# A nanobody against a Bacillales DUF600 family protein

The target is a DUF600 family protein from Bacillales, possibly a single domain of it.

Target sequence: MSFENELNELYKQIAQQVNDLIPIEWSDFYFNGEVKDKEGGVFFFFTPIGSNEPVYSHDIPDIYSIDESVYDEEIHKLFELTVKLQQVFIDNDQEPWFSVTLLLNALGKLNVHFDYSNWHDSEFGPAARIEYFEYKYVSQNKEQLDLDLIERMKKFEEK

Starting nanobody: EVQLVESGGGLVQAGGSLRLFCAASGFTISKYAMAWLRQAPGKRREWVALISRLGETAYADSVKDRFTISRDNAKNTVSLQMNSLKPEDTAIYFCARVDFLEGQLWGQGTQVTVSS

Modelled complex:
């Protein structure tokens, strides 16, 4: 299987797993996975059909009354797929990224981005990185975000 | 053979109404989200309306409260009621079957022209 075919297969598997984690009909999702030395985490946002308000993945058990231990197991499966995706890069002599972003819209259009910045060793922890992700891809109303933090993160990314 | 055939387009005065129809053959729409897209001259194809398998709907901001998408799974059809039409709504309108893994299947389109 070619490098591109292996990537496309894993993109489909990740998208299917995100879909399976969302308990209602959705119009968009915004997925992010971080991997360093086979450790890290995943999160996503999704927009319910007919809504302009994104829902954060880790709020799903509370909002929809889903058993947290069952949900966390399914989130772990999503993380395992993300690790496999990075491993395909490593197995093909490609530089491993720190994070991958999958954006899927209502029309089934998929956009994929890779981030090679050294966020792991930066001053910007997981909560800051989630807010930066919201700024870049998710939020329609940027006034609710910490704009000073975001400007510092932009400058870090530009290095 | 999997097909989507749009109809009901035409010339209409600004402020008027028009109803588009989409007939599916070769598959059952009940298992899919369905959508309407449009393409104006010299512009990219843009999303207009979406209806989920379960009947939940979403609309582009430019058509919200003027257009209504509906589905009839028994007749294997999708329709788009367009009210308060504006010259900006002039486009070829396409019906689409949406699969988030495989993308879109869409028909030949039907022309809607809104005169001022």
């Amino acid at each position: 299987m070619s490098f591109e075919n292996e990537l496309n297969e894993l993109y489909k598997q990740i998208a299917q797993q995100v879909n399976d984690l969302i308990p209602i009909e959705w119009s968009d999702f915004y997925f992010n996975g971080e991997v360093k030395d086979k450790e890290g985490g995943v999160f996503f946002f999704f927009t319910p059909i007919g809504s302009n308000e994104p829902v954060y993945s880790h709020d799903i058990p509370d909002i929809y009354s889903i058993d947290e231990s069952v949900y966390d197991e399914e989130i772990h499966k999503l993380f395992e797929l993300t690790v496999k995706l990075q491993q395909v890069f490593i197995d093909n002599d490609q530089e491993p990224w720190f994070s991958v972003t999958l954006l899927l819209n209502a029309l089934g259009k998929l956009n994929v981005h890779f981030d090679y910045s050294n966020w792991h060793d930066s001053e910007f922890g997981p909560a800051a990185r989630i807010e930066y992700f919201e700024y870049k891809y998710v939020s329609q109303n940027k006034e609710q975000l910490d704009l000073d933090l975001i400007e510092r993160m932009k400058k870090f990314e530009e290095k | 053979e999997v097909q989507l055939v749009e109809s009901g387009g035409g010339l209409v005065q600004a402020g008027g109404s028009l109803r588009l129809f989409c007939a599916a053959s070769g598959f059952t729409i009940s298992k899919y989200a369905m959508a309407w897209l449009r393409q104006a001259p010299g512009k990219r194809r843009e999303w207009v309306a979406l209806i989920s398998r379960l009947g939940e709907t979403a609309y582009a901001d430019s058509v919200k409260d003027r257009f209504t998408i509906s589905r009839d799974n028994a007749k294997n059809t999708v329709s788009l009621q367009m009210n308060s039409l504006k010259p900006e709504d002039t486009a070829i309108y396409f019906c689409a079957r949406v699969d988030f893994l495989e993308g879109q299947l869409w028909g030949q389109g039907t022309q809607v022209t809104v005169s001022s």

The starting design has no dependable pose on the target, so none of its contacts can be assigned. All structures are models, and every effect on binding comes from calculation, not experiment. Residues are numbered sequentially along each chain, not by an antibody scheme. Each variant is built on the best design so far and compared with it.

## The binder's CDR2 and CDR3 loops

The first variant is Leu54→His + Val98→Ala + Asp99→Ile, one swap in CDR2 and two in CDR3. It is a poorer predicted binder. Its placement is also uncertain, so contacts cannot explain the difference.

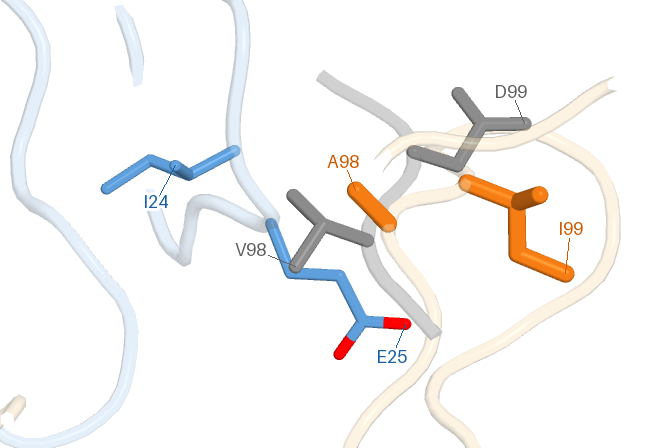
Val98→Ala and Asp99→Ile near target Ile24 and Glu25, with the old binder laid onto the new pose (old side chains gray, new ones orange, target residues blue). The close-ups each come from a single predicted structure, whose polar contacts are dashed; some don't hold up in repeat predictions, and the text doesn't count them.

Arg53→His + Leu54→Pro changes two neighbors in CDR2. The pair is predicted to diminish binding, again without a reliable pose. It removes a positive charge and restricts the loop's backbone, but the two effects cannot be separated.

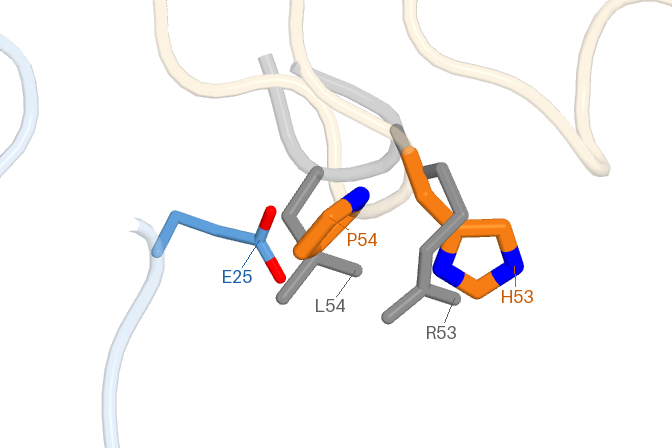
Arg53→His and Leu54→Pro, with target Glu25.

Thr57→Ser takes a methyl group off a CDR2 side chain and keeps the hydroxyl. Predicted binding is essentially unchanged, and the pose stays unresolved. The swap is not kept.

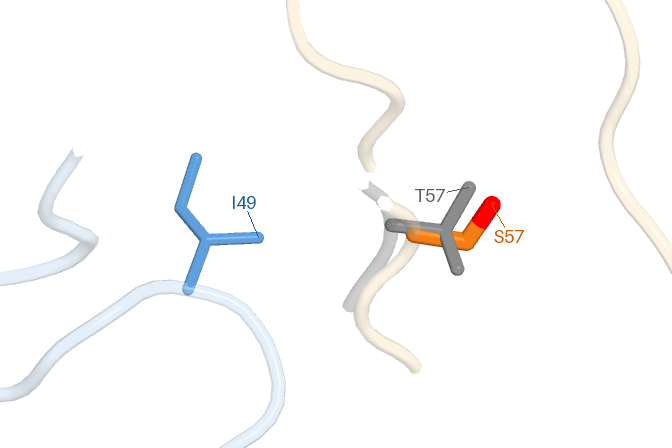
Thr57→Ser, with target Ile49.

Ser52→Pro, also in CDR2, gives a poorer predicted binder that still finds no settled position. Proline lacks both serine's hydroxyl and its backbone NH, though no contact shows whether either matters.

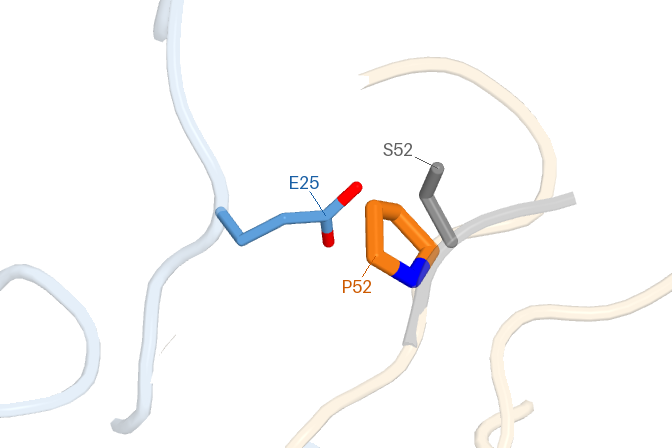
Ser52→Pro near target Glu25, with the old binder laid onto the new pose.

Leu50→Ile + Leu54→Val + Phe100→Gly puts two β-branched residues in CDR2 and strips an aromatic ring from CDR3. This combination is predicted to diminish binding. With no trustworthy pose, the cause stays open, and the starting design remains the best so far.

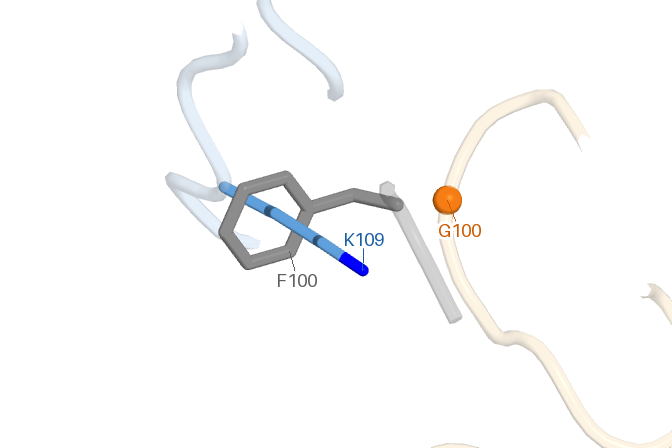
Phe100→Gly near target Lys109, with the old binder laid onto the new pose.

## CDR1 and its neighboring loops

Ala33→Ile enlarges a small CDR1 side chain that has no assignable contacts. The variant is a better predicted binder and becomes the best design so far. A defined pose now appears, with Ile33 lightly brushing target Glu25, Ile49 and Ala106. Such faint contacts hardly explain the gain, but the added hydrophobic bulk may help seat the binder among these target loops.

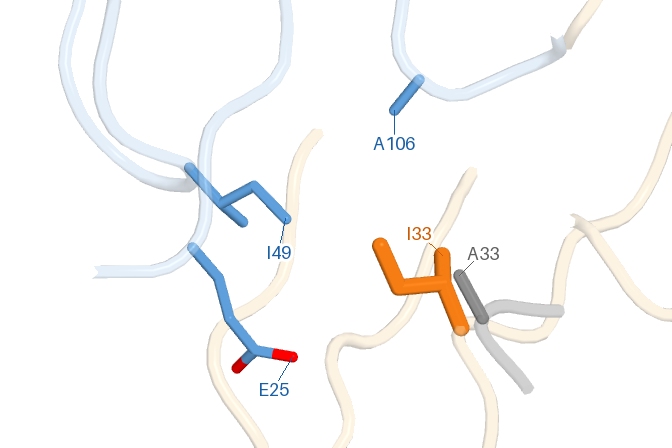
Ala33→Ile, with target Glu25, Ile49 and Ala106.

Asp99→Ser removes a negative charge from CDR3, where the aspartate only grazes target Ala106, Leu107 and Gly108. The result is a much poorer predicted binder, with no reliable pose. The old contacts are too light to account for this, so the acid may instead support the shape of CDR3.

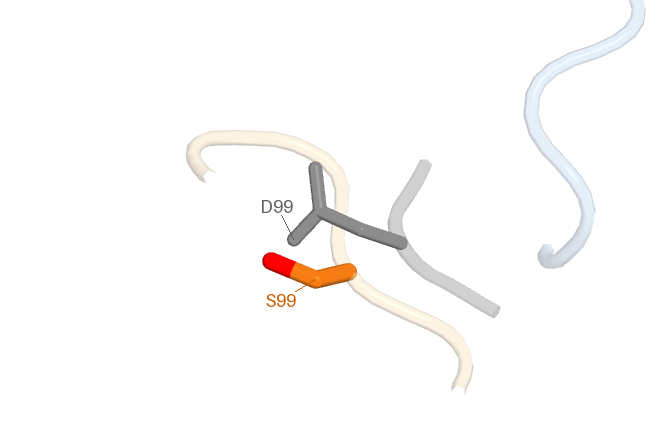
Asp99→Ser, with no target residue close enough to be drawn.

Ser52→Thr alters a CDR2 residue that hydrogen-bonds to target Glu25 and lies against both Glu25 and Ile49. The swap is predicted to diminish binding sharply, and the pose becomes uncertain. Threonine retains the hydroxyl, which suggests that its extra methyl group is too much for this spot.

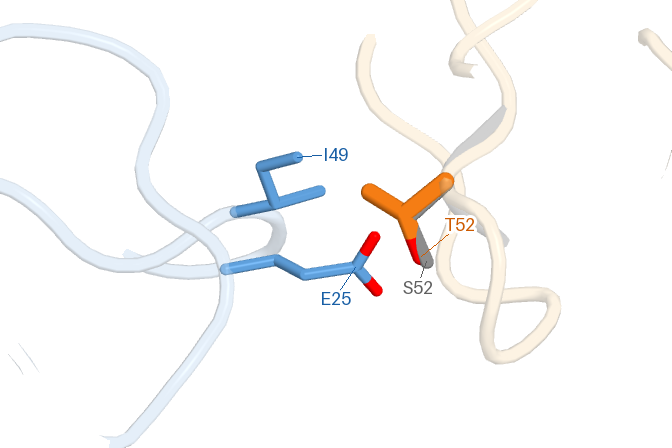
Ser52→Thr beside target Glu25 and Ile49, with the variant laid onto the earlier design's pose.

Ser52→Lys + Leu54→Val replaces the same serine along with a leucine whose backbone hydrogen-bonds to target Glu25. This is a far poorer predicted binder, and it too loses the pose. Lysine could in principle pair with the glutamate, but its length may not fit. The valine may also contribute.

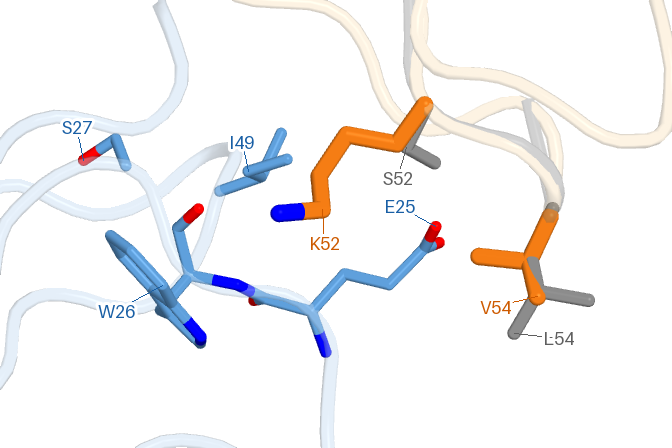
Ser52→Lys and Leu54→Val beside target Glu25, Trp26, Ser27 and Ile49, with the variant laid onto the earlier design's pose.

Ser52→Gly + Ala58→Ser + Asp99→Glu revisits binder positions 52 and 99 and changes an alanine that skims target Ile49 and Gly50. Together the swaps are predicted to boost binding, and all three are carried forward. Gly52 gives up the hydrogen bond to Glu25, while Ser58 makes one to the backbone of target Gly50. Glu99 keeps the charge but has no steady target contact.

Elsewhere, binder Leu37 meets target Leu107 and binder Leu50 meets target Ser27. On the other hand, binder Phe100 leaves target Ala106, and binder Glu56 approaches the like charge of target Glu25. No single swap can be credited, but smallness at position 52 seems to matter more than a hydroxyl.

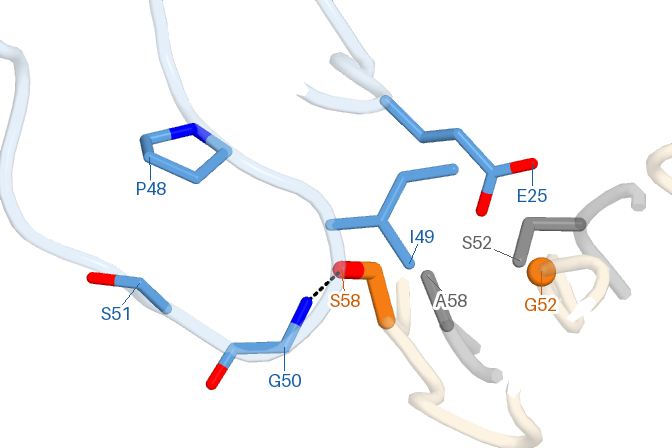
Ser52→Gly and Ala58→Ser, with target Glu25, Pro48, Ile49, Gly50 and Ser51.

## The target's helix and the loops around Leu107

Leu101→Ile reshapes a CDR3 side chain resting on Lys12 and Ala15 of the target's helix. It is predicted to diminish binding. Ile101 keeps both contacts and adds target Gln16, and binder Phe100 reaches target Phe29, but binder Val98 loses its packing against target Leu107. Branching nearer the backbone may shift CDR3 in a way the added contacts do not repay.

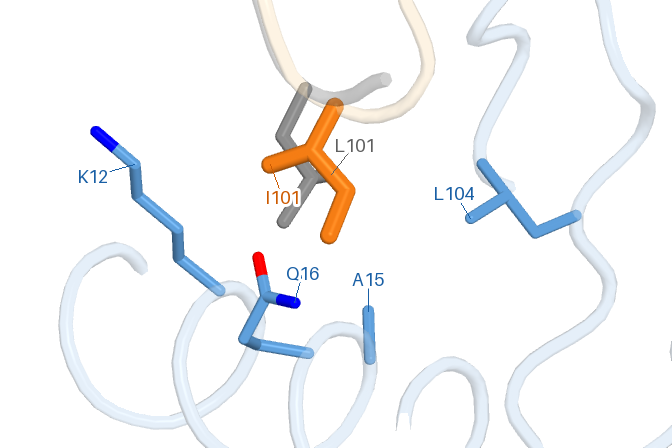
Leu101→Ile, with target Lys12, Ala15, Gln16 and Leu104.

Val98→Gly removes a CDR3 side chain that sits against target Ala106 and Leu107. The variant is a better predicted binder and is kept. Gly98 makes only glancing contact, but binder Glu99 gains a backbone-to-backbone hydrogen bond with Ala106, binder Phe100 returns to Ala106, and binder Leu50 reaches Leu107. Binder Glu56 also moves away from target Glu25, although binder Lys64 loses a hydrogen bond to target Asn52. Valine's bulk probably hindered a closer fit of the two loops.

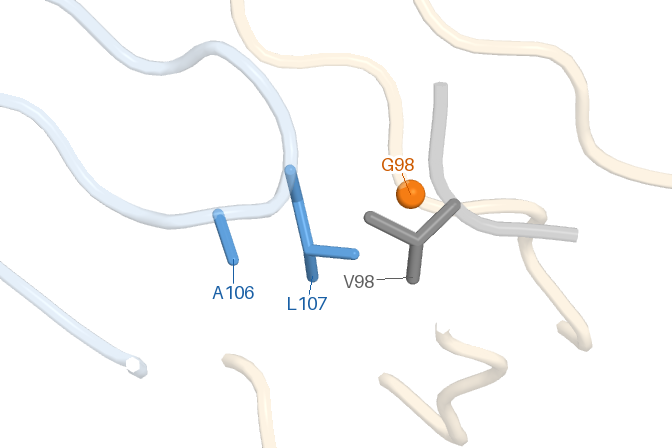
Val98→Gly, with target Ala106 and Leu107.

Thr57→Ser + Gln104→Pro changes both CDR2 and CDR3. The threonine shares a backbone hydrogen bond with target Gly50, and the glutamine lies against target Leu107 and hydrogen-bonds to its backbone. The pair is predicted to boost binding and joins the best design so far. Both hydrogen bonds disappear: Ser57 just grazes target Ile49 and Gly50, while Pro104 still presses on Leu107.

Binder Glu99 gains a backbone hydrogen bond with target Gly108. Binder Ile33 shifts from target Glu25 to Ala106, binder Leu50 shifts from Leu107 to Ile49, and binder Trp47 leaves Leu107. Proline may stiffen CDR3 while offering the leucine a nonpolar surface. However, Thr57→Ser was neutral only in a design without a settled pose, so the credit remains shared.

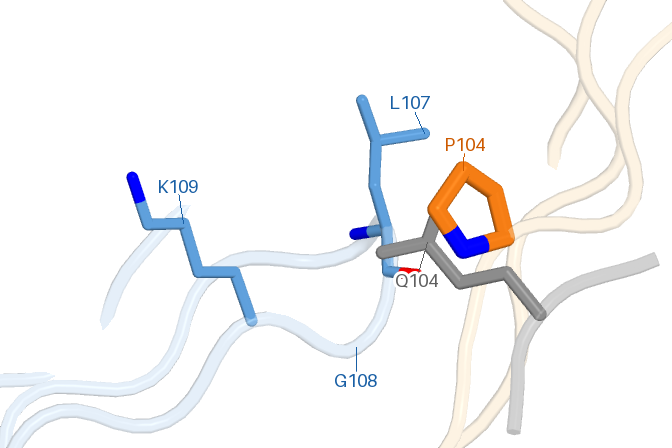
Gln104→Pro, with target Leu107, Gly108 and Lys109.

Arg53→Lys + Gly98→Ala again spans the two loops. The arginine engages target Glu25 through a salt bridge, packing and a backbone hydrogen bond, while the glycine scarcely reaches target Ala106 and Leu107. This variant is a better predicted binder, and both swaps stay. Lys53 loses the salt bridge but keeps the other two interactions, and Ala98 packs against Leu107.

Binder Trp47 and Leu50 regain Leu107, and binder Ile33 returns to Glu25, at the expense of their previous round's gains on Ala106 and Ile49 and of the Glu99 bond to Gly108. Alanine plausibly fills space that glycine leaves empty without valine's crowding, though its effect is not separated from the lysine's.

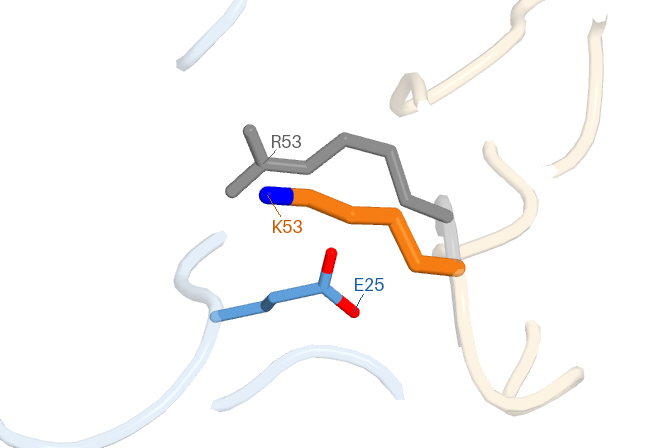
Arg53→Lys, with target Glu25.

Phe100→Thr replaces a CDR3 ring that contacts target Ala15, Gln16, Asn19, Trp26, Leu104 and Ala106. It is predicted to diminish binding severely. Thr100 retains only Trp26, and binder Glu99 loses its backbone hydrogen bond with Ala106. A small polar side chain apparently cannot span the space between the helix and the neighboring strand and loops.

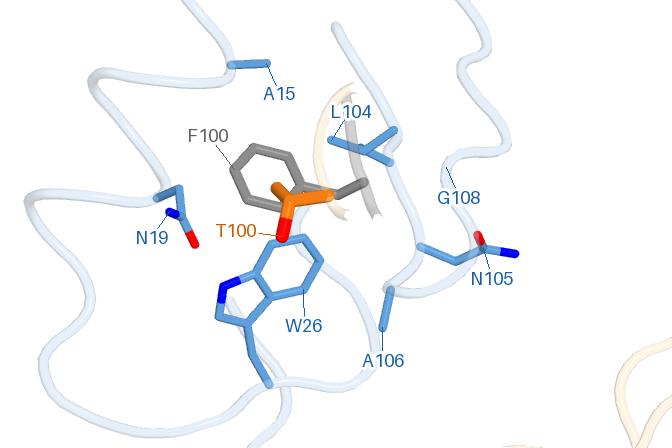
Phe100→Thr, with target Ala15, Asn19, Trp26, Leu104, Asn105, Ala106 and Gly108.

## The interface as a whole

The best design overall carries Ala33→Ile + Ser52→Gly + Arg53→Lys + Thr57→Ser + Ala58→Ser + Val98→Ala + Asp99→Glu + Gln104→Pro. It is a far better predicted binder than the start, and its interface is modelled with confidence.

Final nanobody: EVQLVESGGGLVQAGGSLRLFCAASGFTISKYIMAWLRQAPGKRREWVALIGKLGESSYADSVKDRFTISRDNAKNTVSLQMNSLKPEDTAIYFCARAEFLEGPLWGQGTQVTVSS

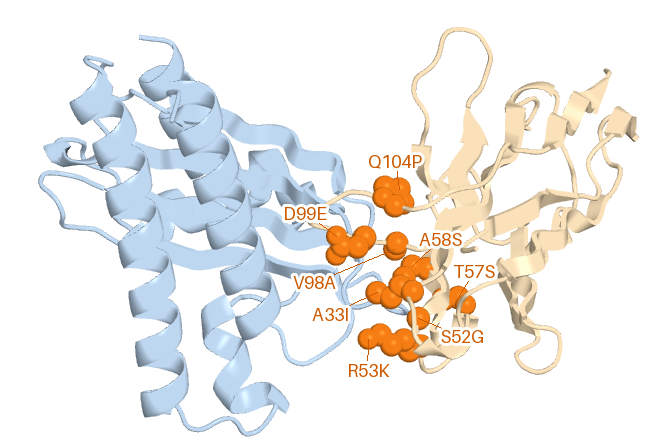
The final complex, with the target pale blue, the binder pale orange and side chains that differ from the start shown as orange spheres.

The predictions favor a binder that surrounds target Leu107 with nonpolar side chains, here Ala35, Leu50, Ala98, Pro104 and the framework residues Leu37 and Trp47. They also favor a large aromatic at binder position 100, reaching from the target's helix to Trp26 and Leu104. Beside it, binder Leu101 rests on target Lys12, and binder Glu102 forms a salt bridge with that lysine. In CDR1, isoleucine is preferred to alanine at position 33, against target Glu25 and Ile49.

The modelled hydrogen bonds rely heavily on backbone. Binder Lys53 uses its backbone to reach target Glu25, binder Ser57 and Ser58 both bond to the backbone of target Gly50, and binder Glu99 pairs backbones with target Ala106. Positions 52 and 98 appear to need small residues, and position 99 an acidic one, for reasons its contacts leave unclear. The predictions argue against anything larger than serine at 52, valine at 98, serine at 99, a small side chain at 100 and isoleucine at 101.